Interviewer: The target is a bacterial acyl carrier protein: MTTTEKVCELILELKKKNISPADLKPEALLVDDLNLDSLDFTELMVLAEDAFAIQIPLEDTESLKTIGDAVEYFDKRLAG

The starting antibody Fv is: VH: EVKLQESGPSLVKPSQTLSLTCSVTGDSITDNHWSWIRQFPGNRLEYMGFVLRRGATAYNPSLKSRISITRDTSKNQYYLDLNSVTTEDTAVYYCANIPFEYWGQGTTVTVSS VL: DIELTQSPATLSVTPGNSVSISCRASQSYVDIAGEQLFFWYQQKSHESPRLLIKYVSESLSGIPSRFSGSGSGTDFTLSINSVETEDLAVYFCQQYLITPTTFGGGTKLEIK

Modelled complex:
Amino acid sequence: MTTTEKVCELILELKKKNISPADLKPEALLVDDLNLDSLDFTELMVLAEDAFAIQIPLEDTESLKTIGDAVEYFDKRLAG
Amino acid sequence: EVKLQESGPSLVKPSQTLSLTCSVTGDSITDNHWSWIRQFPGNRLEYMGFVLRRGATAYNPSLKSRISITRDTSKNQYYLDLNSVTTEDTAVYYCANIPFEYWGQGTTVTVSS
Amino acid sequence: DIELTQSPATLSVTPGNSVSISCRASQSYVDIAGEQLFFWYQQKSHESPRLLIKYVSESLSGIPSRFSGSGSGTDFTLSINSVETEDLAVYFCQQYLITPTTFGGGTKLEIK
Repeated sequence: MTTTEKVCELILELKKKNISPADLKPEALLVDDLNLDSLDFTELMVLAEDAFAIQIPLEDTESLKTIGDAVEYFDKRLAG
Repeated sequence: EVKLQESGPSLVKPSQTLSLTCSVTGDSITDNHWSWIRQFPGNRLEYMGFVLRRGATAYNPSLKSRISITRDTSKNQYYLDLNSVTTEDTAVYYCANIPFEYWGQGTTVTVSS
Repeated sequence: DIELTQSPATLSVTPGNSVSISCRASQSYVDIAGEQLFFWYQQKSHESPRLLIKYVSESLSGIPSRFSGSGSGTDFTLSINSVETEDLAVYFCQQYLITPTTFGGGTKLEIK
């Protein structure tokens, strides 16, 4: 699975039926467009750490505003 | 009216697997996120892990992959397995939803030979 | 892990007086969605924890108004205005800002 596919699957794990796959665009804002609250975001980071086998420093999370930001971040972490 | 109830053995021998059940009524376990939390003698609380509404799990790293949380949606139950227990695992075990508004009564588990 | 340090460990109070319980986090967290995932619990003897305050300061239905929460950054406070004898309990703070969620060590409130 691509990094994009993994990120989208994790977001769907968190949101019940409020989000369709068509809404999961790279430019979608995690908070404003996808309605992730702070609890959702924290759980997303836990799921991502497990799925990608990495640790995500808290300071790195401040720049993760869109799906695209998250995918780019994880691609860099997995390459390095 | 969400209610949670822990069940399982009260005494487990060292090196065995501790297995507990949380029975949920008043809500479907596929509609919420659920967790296990334990409380040691001396009152210290430790979060153990969760299972989310679609079945994804994650665990406290301190439990070093000894932990497994599973569920049976047809029974509306979720489970805790903790492998290779020692006397340090003696605690009261709680199931709770996330964000921690509903807790079970707790079940005391003693690990002793 | 974020460590939560509660103080004092034990607090003895005469009914009708007010008290404050402090919880200090080992690091702060930038709020991503406008909420701070910080909680307070009451646990009476032989009972499970009872959620008193969520998101730093938000009261739950059925919780007496004498309980209130405040704070930001690393410093959080539970206040009990005009303590009653039924408030005898251990009080815990909890953070869910950084996984795994962690709890403070507890503050035992005793009634004189």

Designer: All structures and effects here come from computation, and none from experiment.

Interviewer: Numbering each chain sequentially, suppose we introduce light-chain S28D. What happens to binding?

Designer: Predicted binding stays about the same, so the starting design remains the current lead. Serine and aspartate alike only graze target Leu58 from this spot in CDR-L1.

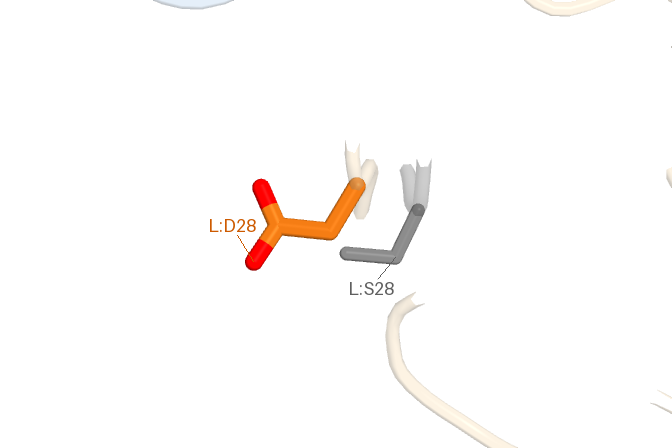
Light-chain S28D, with the old side chain gray and the new orange; target residues, blue in these close-ups, are too distant to be drawn. Each close-up shows one of several predicted models, with close polar atoms joined by dashes; the text goes by what most predictions agree on, which may be fewer bonds.

Interviewer: Does heavy-chain R54L favour binding or disfavour it?

Designer: It is predicted to favour it, and becomes the current lead. In CDR-H2, arginine lies against target Leu12 and Glu13 and hydrogen-bonds to the Leu12 backbone. Leucine gives up Leu12, keeps Glu13 and reaches Leu47. A few neighbouring contacts shift too, but a compact hydrophobic side chain probably suits this patch.

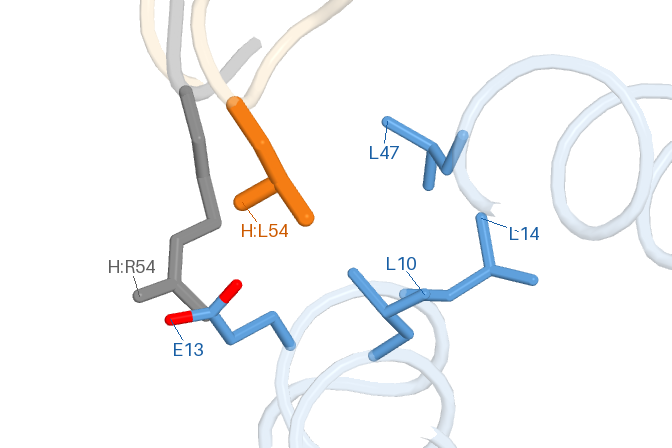
Heavy-chain R54L near target Glu13, Leu14 and Leu47, with the old binder laid onto the new pose.

Interviewer: How would you characterise the impact of light-chain I98L on the bound state?

Designer: The modelled bound state is essentially unaltered, and the current lead stands. This CDR-L3 residue trades target Met45 for Thr42 and Val46, apparently an even exchange.

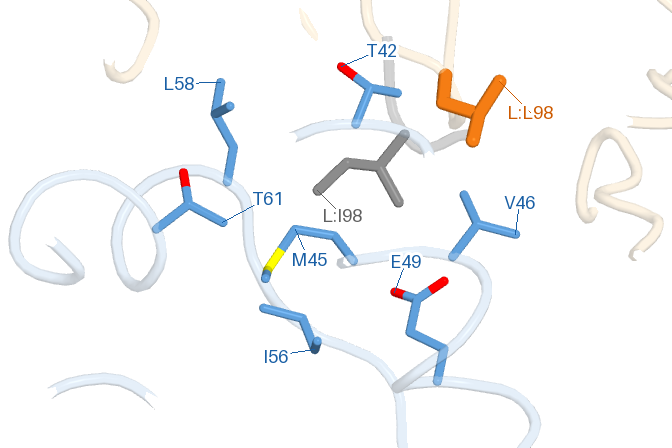
Light-chain I98L near target Thr42, Met45 and Val46.

Interviewer: What happens to binding with light-chain L37D?

Designer: Predicted binding increases, and we carry it forward. Leucine rests on target Ser38, whereas aspartate hardly reaches it, so the local contacts don't explain the gain. Elsewhere, the backbones of heavy-chain Gly55 and Ala56 gain hydrogen bonds to target Glu43, although heavy-chain His33 leaves it. The benefit may come from the whole Fv settling differently.

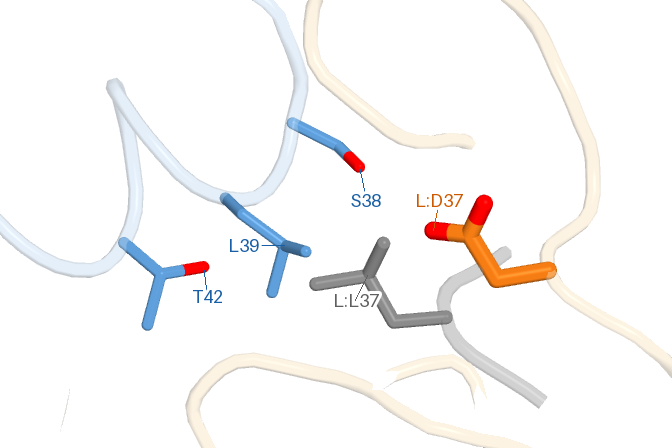
Light-chain L37D near target Ser38, Leu39 and Thr42.

Interviewer: Does light-chain A33R+I98L favour binding?

Designer: The prediction is that it does, making this the current lead. Ala33 only brushes target Val31. Arginine lies against Val31 and Asp37 and hydrogen-bonds to the Leu36 backbone, as befits a long, positive side chain beside an acidic loop. Position 98 moves from target Leu58 to Thr42. I98L was neutral earlier, which points to the arginine, though that was in a different background.

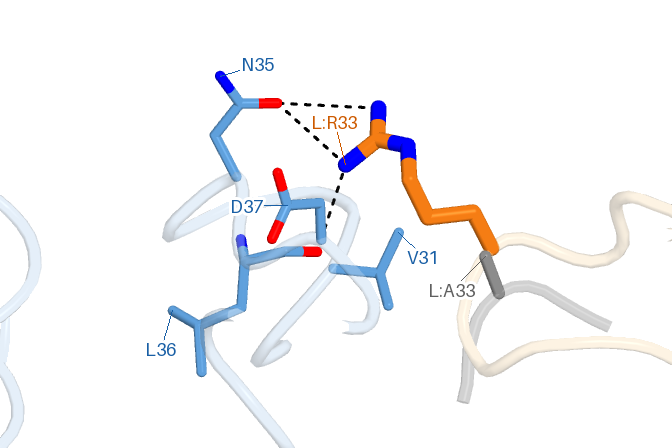
Light-chain A33R near target Val31, Leu36 and Asp37.

Interviewer: How does heavy-chain T30Y+L52N affect the bound state?

Designer: It is predicted to be greatly destabilised, so neither is kept. Thr30 has no lasting target contact, while Leu52 sits against target Thr42 and Glu43. The variant has no reliable pose. Losing leucine's nonpolar packing could be responsible, but so could the bulky tyrosine.

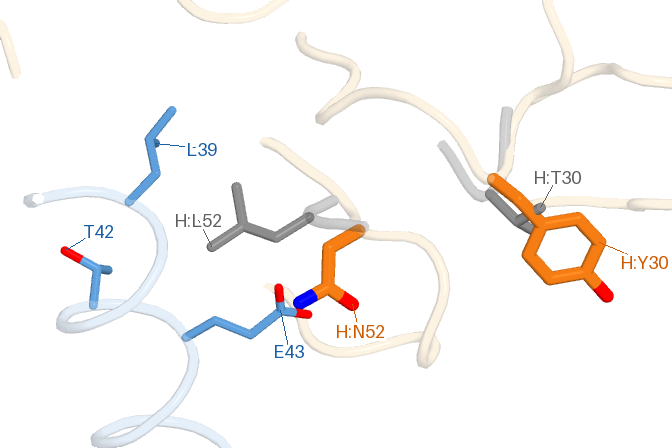
Heavy-chain T30Y+L52N laid onto the earlier design's pose, with target Leu39, Thr42 and Glu43.

Interviewer: Suppose we introduce heavy-chain I98V+light-chain V30I. What happens?

Designer: Predicted binding decreases, and we keep the current lead. In CDR-H3, valine still meets target Leu39, as isoleucine does, and light-chain position 30 has no persistent contact either way. The smaller valine may cover Leu39 less well, but the contacts don't settle it.

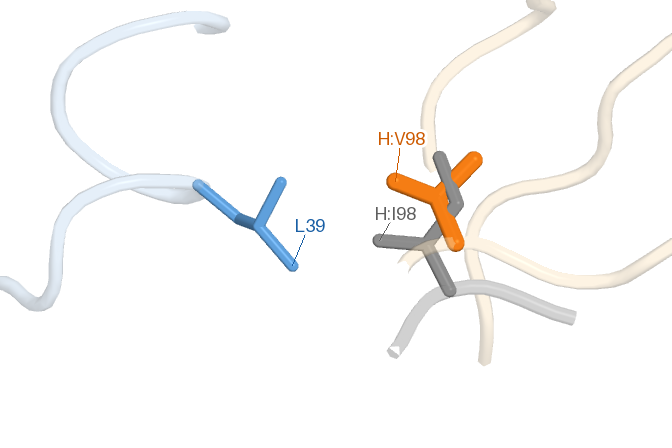
Heavy-chain I98V beside target Leu39.

Interviewer: Does light-chain I32V favour binding or disfavour it?

Designer: It disfavours predicted binding and is dropped. Isoleucine nestles against target Val31 and Phe41. Valine keeps both and adds Ser38, while heavy-chain Phe50 loses target Thr42. I infer that isoleucine's extra carbon fills this hydrophobic site better.

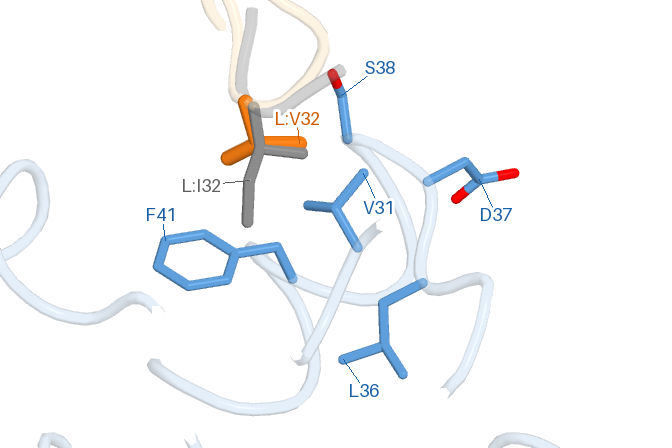
Light-chain I32V near target Val31, Ser38 and Phe41.

Interviewer: What is the impact of heavy-chain H33F+I98V on the bound state?

Designer: It is destabilised in the model, so the current lead stays. In CDR-H1, His33 touches target Leu39, and phenylalanine extends to Thr42 and Glu43, while Val98 nearly loses Leu39. CDR-H2 rearranges: Arg53 gains a salt bridge to target Glu43 but loses its hydrogen bond to the Leu14 backbone, Leu54 leaves target Leu47, and Gly55 loses its bond to Glu43. Either substitution could contribute.

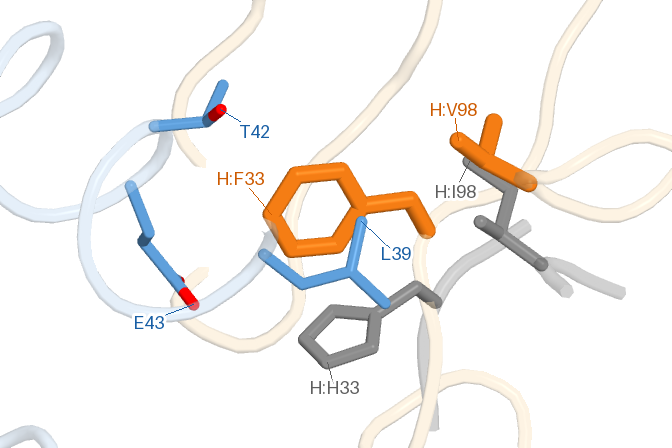
Heavy-chain H33F+I98V near target Leu39, Thr42 and Glu43.

Interviewer: What happens to binding if we introduce heavy-chain L54F?

Designer: Predicted binding falls sharply, and it isn't kept. Leucine now fits among target Glu13, Leu14, Glu43 and Leu47, with its backbone hydrogen-bonded to Glu43. Phenylalanine gives no dependable pose. It is hydrophobic too, but its rigid ring is probably too large here.

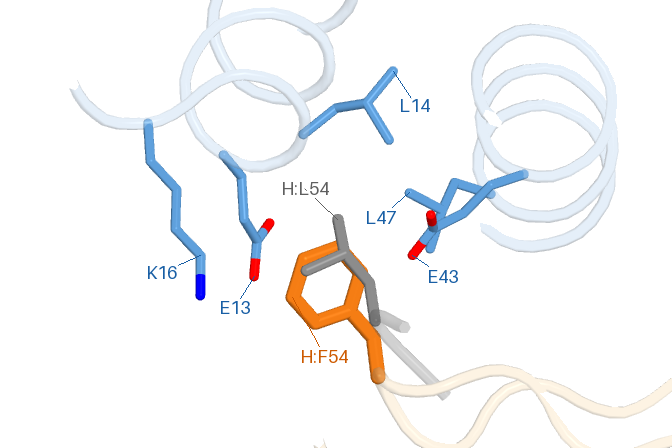
Heavy-chain L54F near target Glu13, Leu14, Glu43 and Leu47.

Interviewer: Does heavy-chain H33F+light-chain L60V favour binding?

Designer: It is predicted to disfavour it strongly, leaving the current lead unchanged. Phe33 keeps target Leu39 and adds Glu43, but heavy-chain Leu54 loses Leu14 and Glu43, and heavy-chain Arg53 again swaps its Leu14 hydrogen bond for a Glu43 salt bridge. Position 60, in CDR-L2, stays clear of the target with either residue. The ring may displace CDR-H2, though an indirect effect of the valine remains possible.

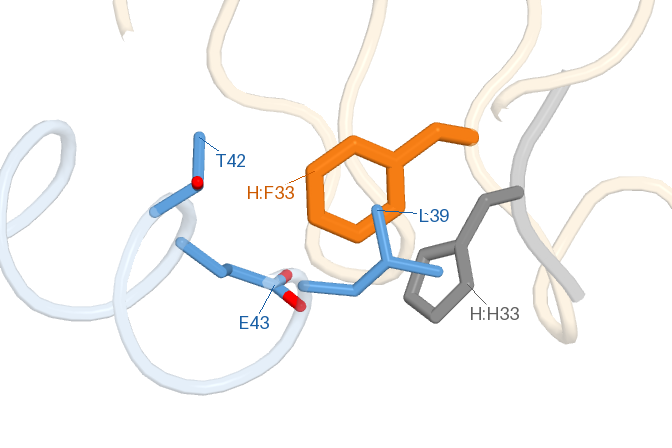
Heavy-chain H33F near target Leu39, Thr42 and Glu43.

Interviewer: How would you characterise the impact of heavy-chain H33F+A56K?

Designer: The computed bound state is much less stable, so neither goes forward. Ala56 lies against target Glu43, Val46 and Leu47, with a backbone hydrogen bond to Glu43. Lysine abandons these for a salt bridge with target Asp50. Phe33 again adds Glu43, and heavy-chain Arg53 and Leu54 lose their hydrogen bond and packing, respectively, with target Leu14. This pair can't apportion the blame.

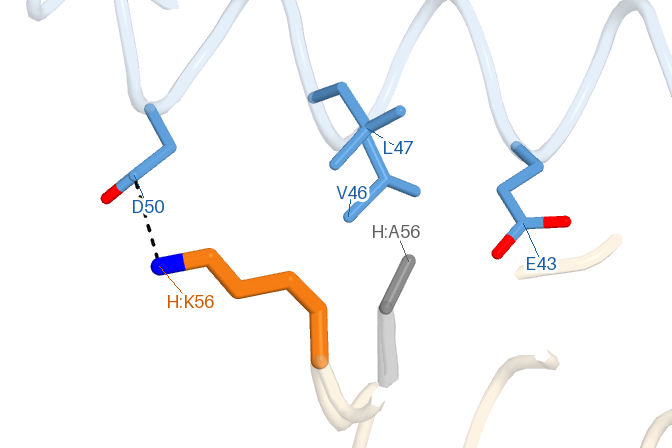
Heavy-chain A56K near target Glu43, Val46, Leu47 and Asp50.

Interviewer: Suppose we introduce heavy-chain L54R. What happens to binding?

Designer: Predicted binding drops steeply, and leucine stays. Although this restores the starting residue, no trustworthy pose emerges. With the other substitutions in place, the snug fit by target Leu14 and Leu47 seems to leave little room for a long, charged side chain.

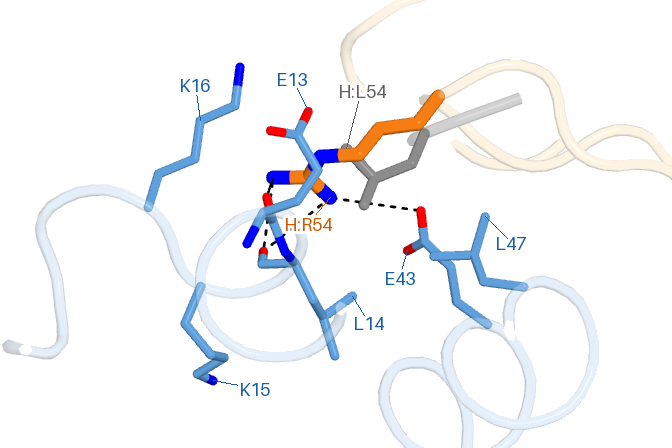
Heavy-chain L54R near target Glu13, Leu14, Glu43 and Leu47.

Interviewer: Does light-chain I32L+R33N favour binding or disfavour it?

Designer: It strongly disfavours it in the prediction, and both are dropped. Leu32 retains target Val31 and Phe41, but Asn33 scarcely reaches Val31 and loses arginine's contacts with Asp37 and the Leu36 backbone. Heavy-chain Phe50 also leaves target Thr42. The shorter, neutral asparagine looks the likelier cause, but leucine's different branching may matter.

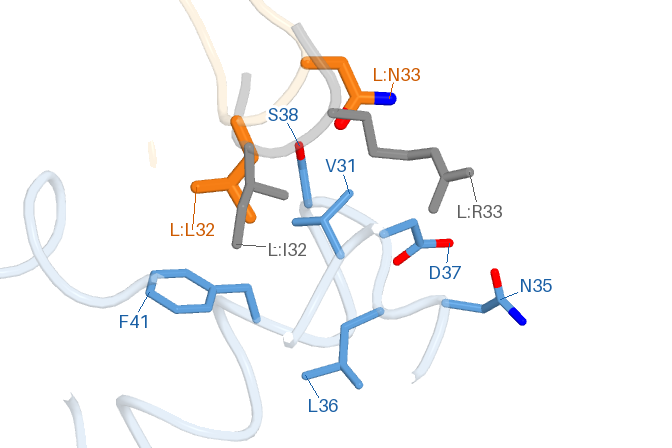
Light-chain I32L+R33N near target Val31, Leu36, Asp37 and Phe41.

Interviewer: What does heavy-chain A56K alone do to the bound state?

Designer: It is predicted to destabilise it greatly, so alanine stays. Lysine keeps target Leu47 and forms the Asp50 salt bridge, but loses Val46 and Glu43. Heavy-chain Arg53 trades its backbone hydrogen bond to Glu43 for a salt bridge, and heavy-chain Leu54 leaves target Leu14. Lysine thus does harm without H33F, probably because its bulk lifts the loop off the target helix.

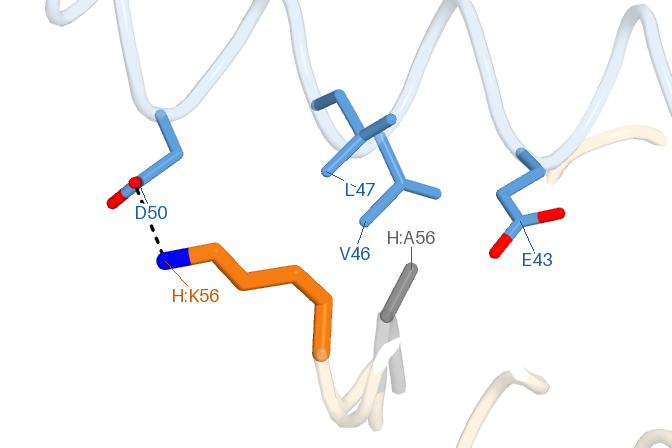
Heavy-chain A56K beside target Glu43, Val46, Leu47 and Asp50.

Interviewer: Which design comes out best overall?

Designer: The one with heavy-chain R54L and light-chain A33R+L37D+I98L. Its predicted binding is far better than the starting design's, with moderate confidence in the interface. Its sequence is: VH: EVKLQESGPSLVKPSQTLSLTCSVTGDSITDNHWSWIRQFPGNRLEYMGFVLRLGATAYNPSLKSRISITRDTSKNQYYLDLNSVTTEDTAVYYCANIPFEYWGQGTTVTVSS VL: DIELTQSPATLSVTPGNSVSISCRASQSYVDIRGEQDFFWYQQKSHESPRLLIKYVSESLSGIPSRFSGSGSGTDFTLSINSVETEDLAVYFCQQYLLTPTTFGGGTKLEIK

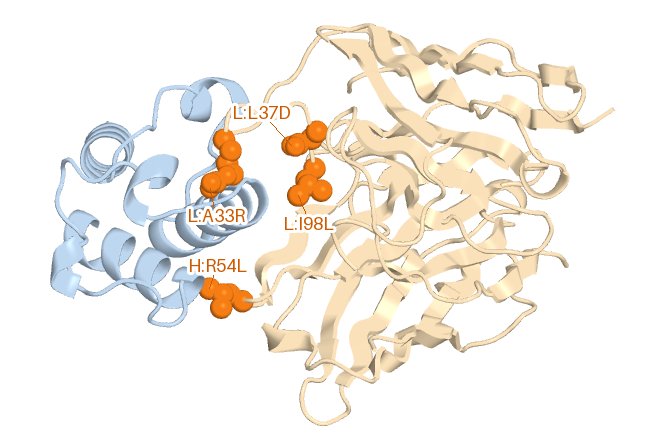
The whole final complex, with the target pale blue, the binder pale orange and side chains that differ from the start as orange spheres.

Interviewer: What does this target want from a binder?

Designer: The predictions favour a close-fitting CDR-H2, whose backbone from heavy-chain positions 53 to 56 hydrogen-bonds to target Glu43. That goes with leucine at 54, between target Leu14 and Leu47, and a small alanine at 56. The best design also keeps heavy-chain Leu52 against target Thr42, Arg53 paired with target Asp40, and His33 and Ile98 on target Leu39, though none of these is tested alone.

On the light chain, the predictions favour isoleucine at 32 against target Val31 and Phe41, probably arginine at 33 beside the Asp37 loop, and aspartate over leucine at 37. Positions 28 and 98 tolerate the substitutions tried.

They disfavour phenylalanine or arginine at heavy-chain 54, lysine at heavy-chain 56 and valine at light-chain 32. Every combination containing heavy-chain H33F or I98V also fares worse. Although the target is acidic, a new salt bridge is not expected to pay when it costs the close fit of CDR-H2.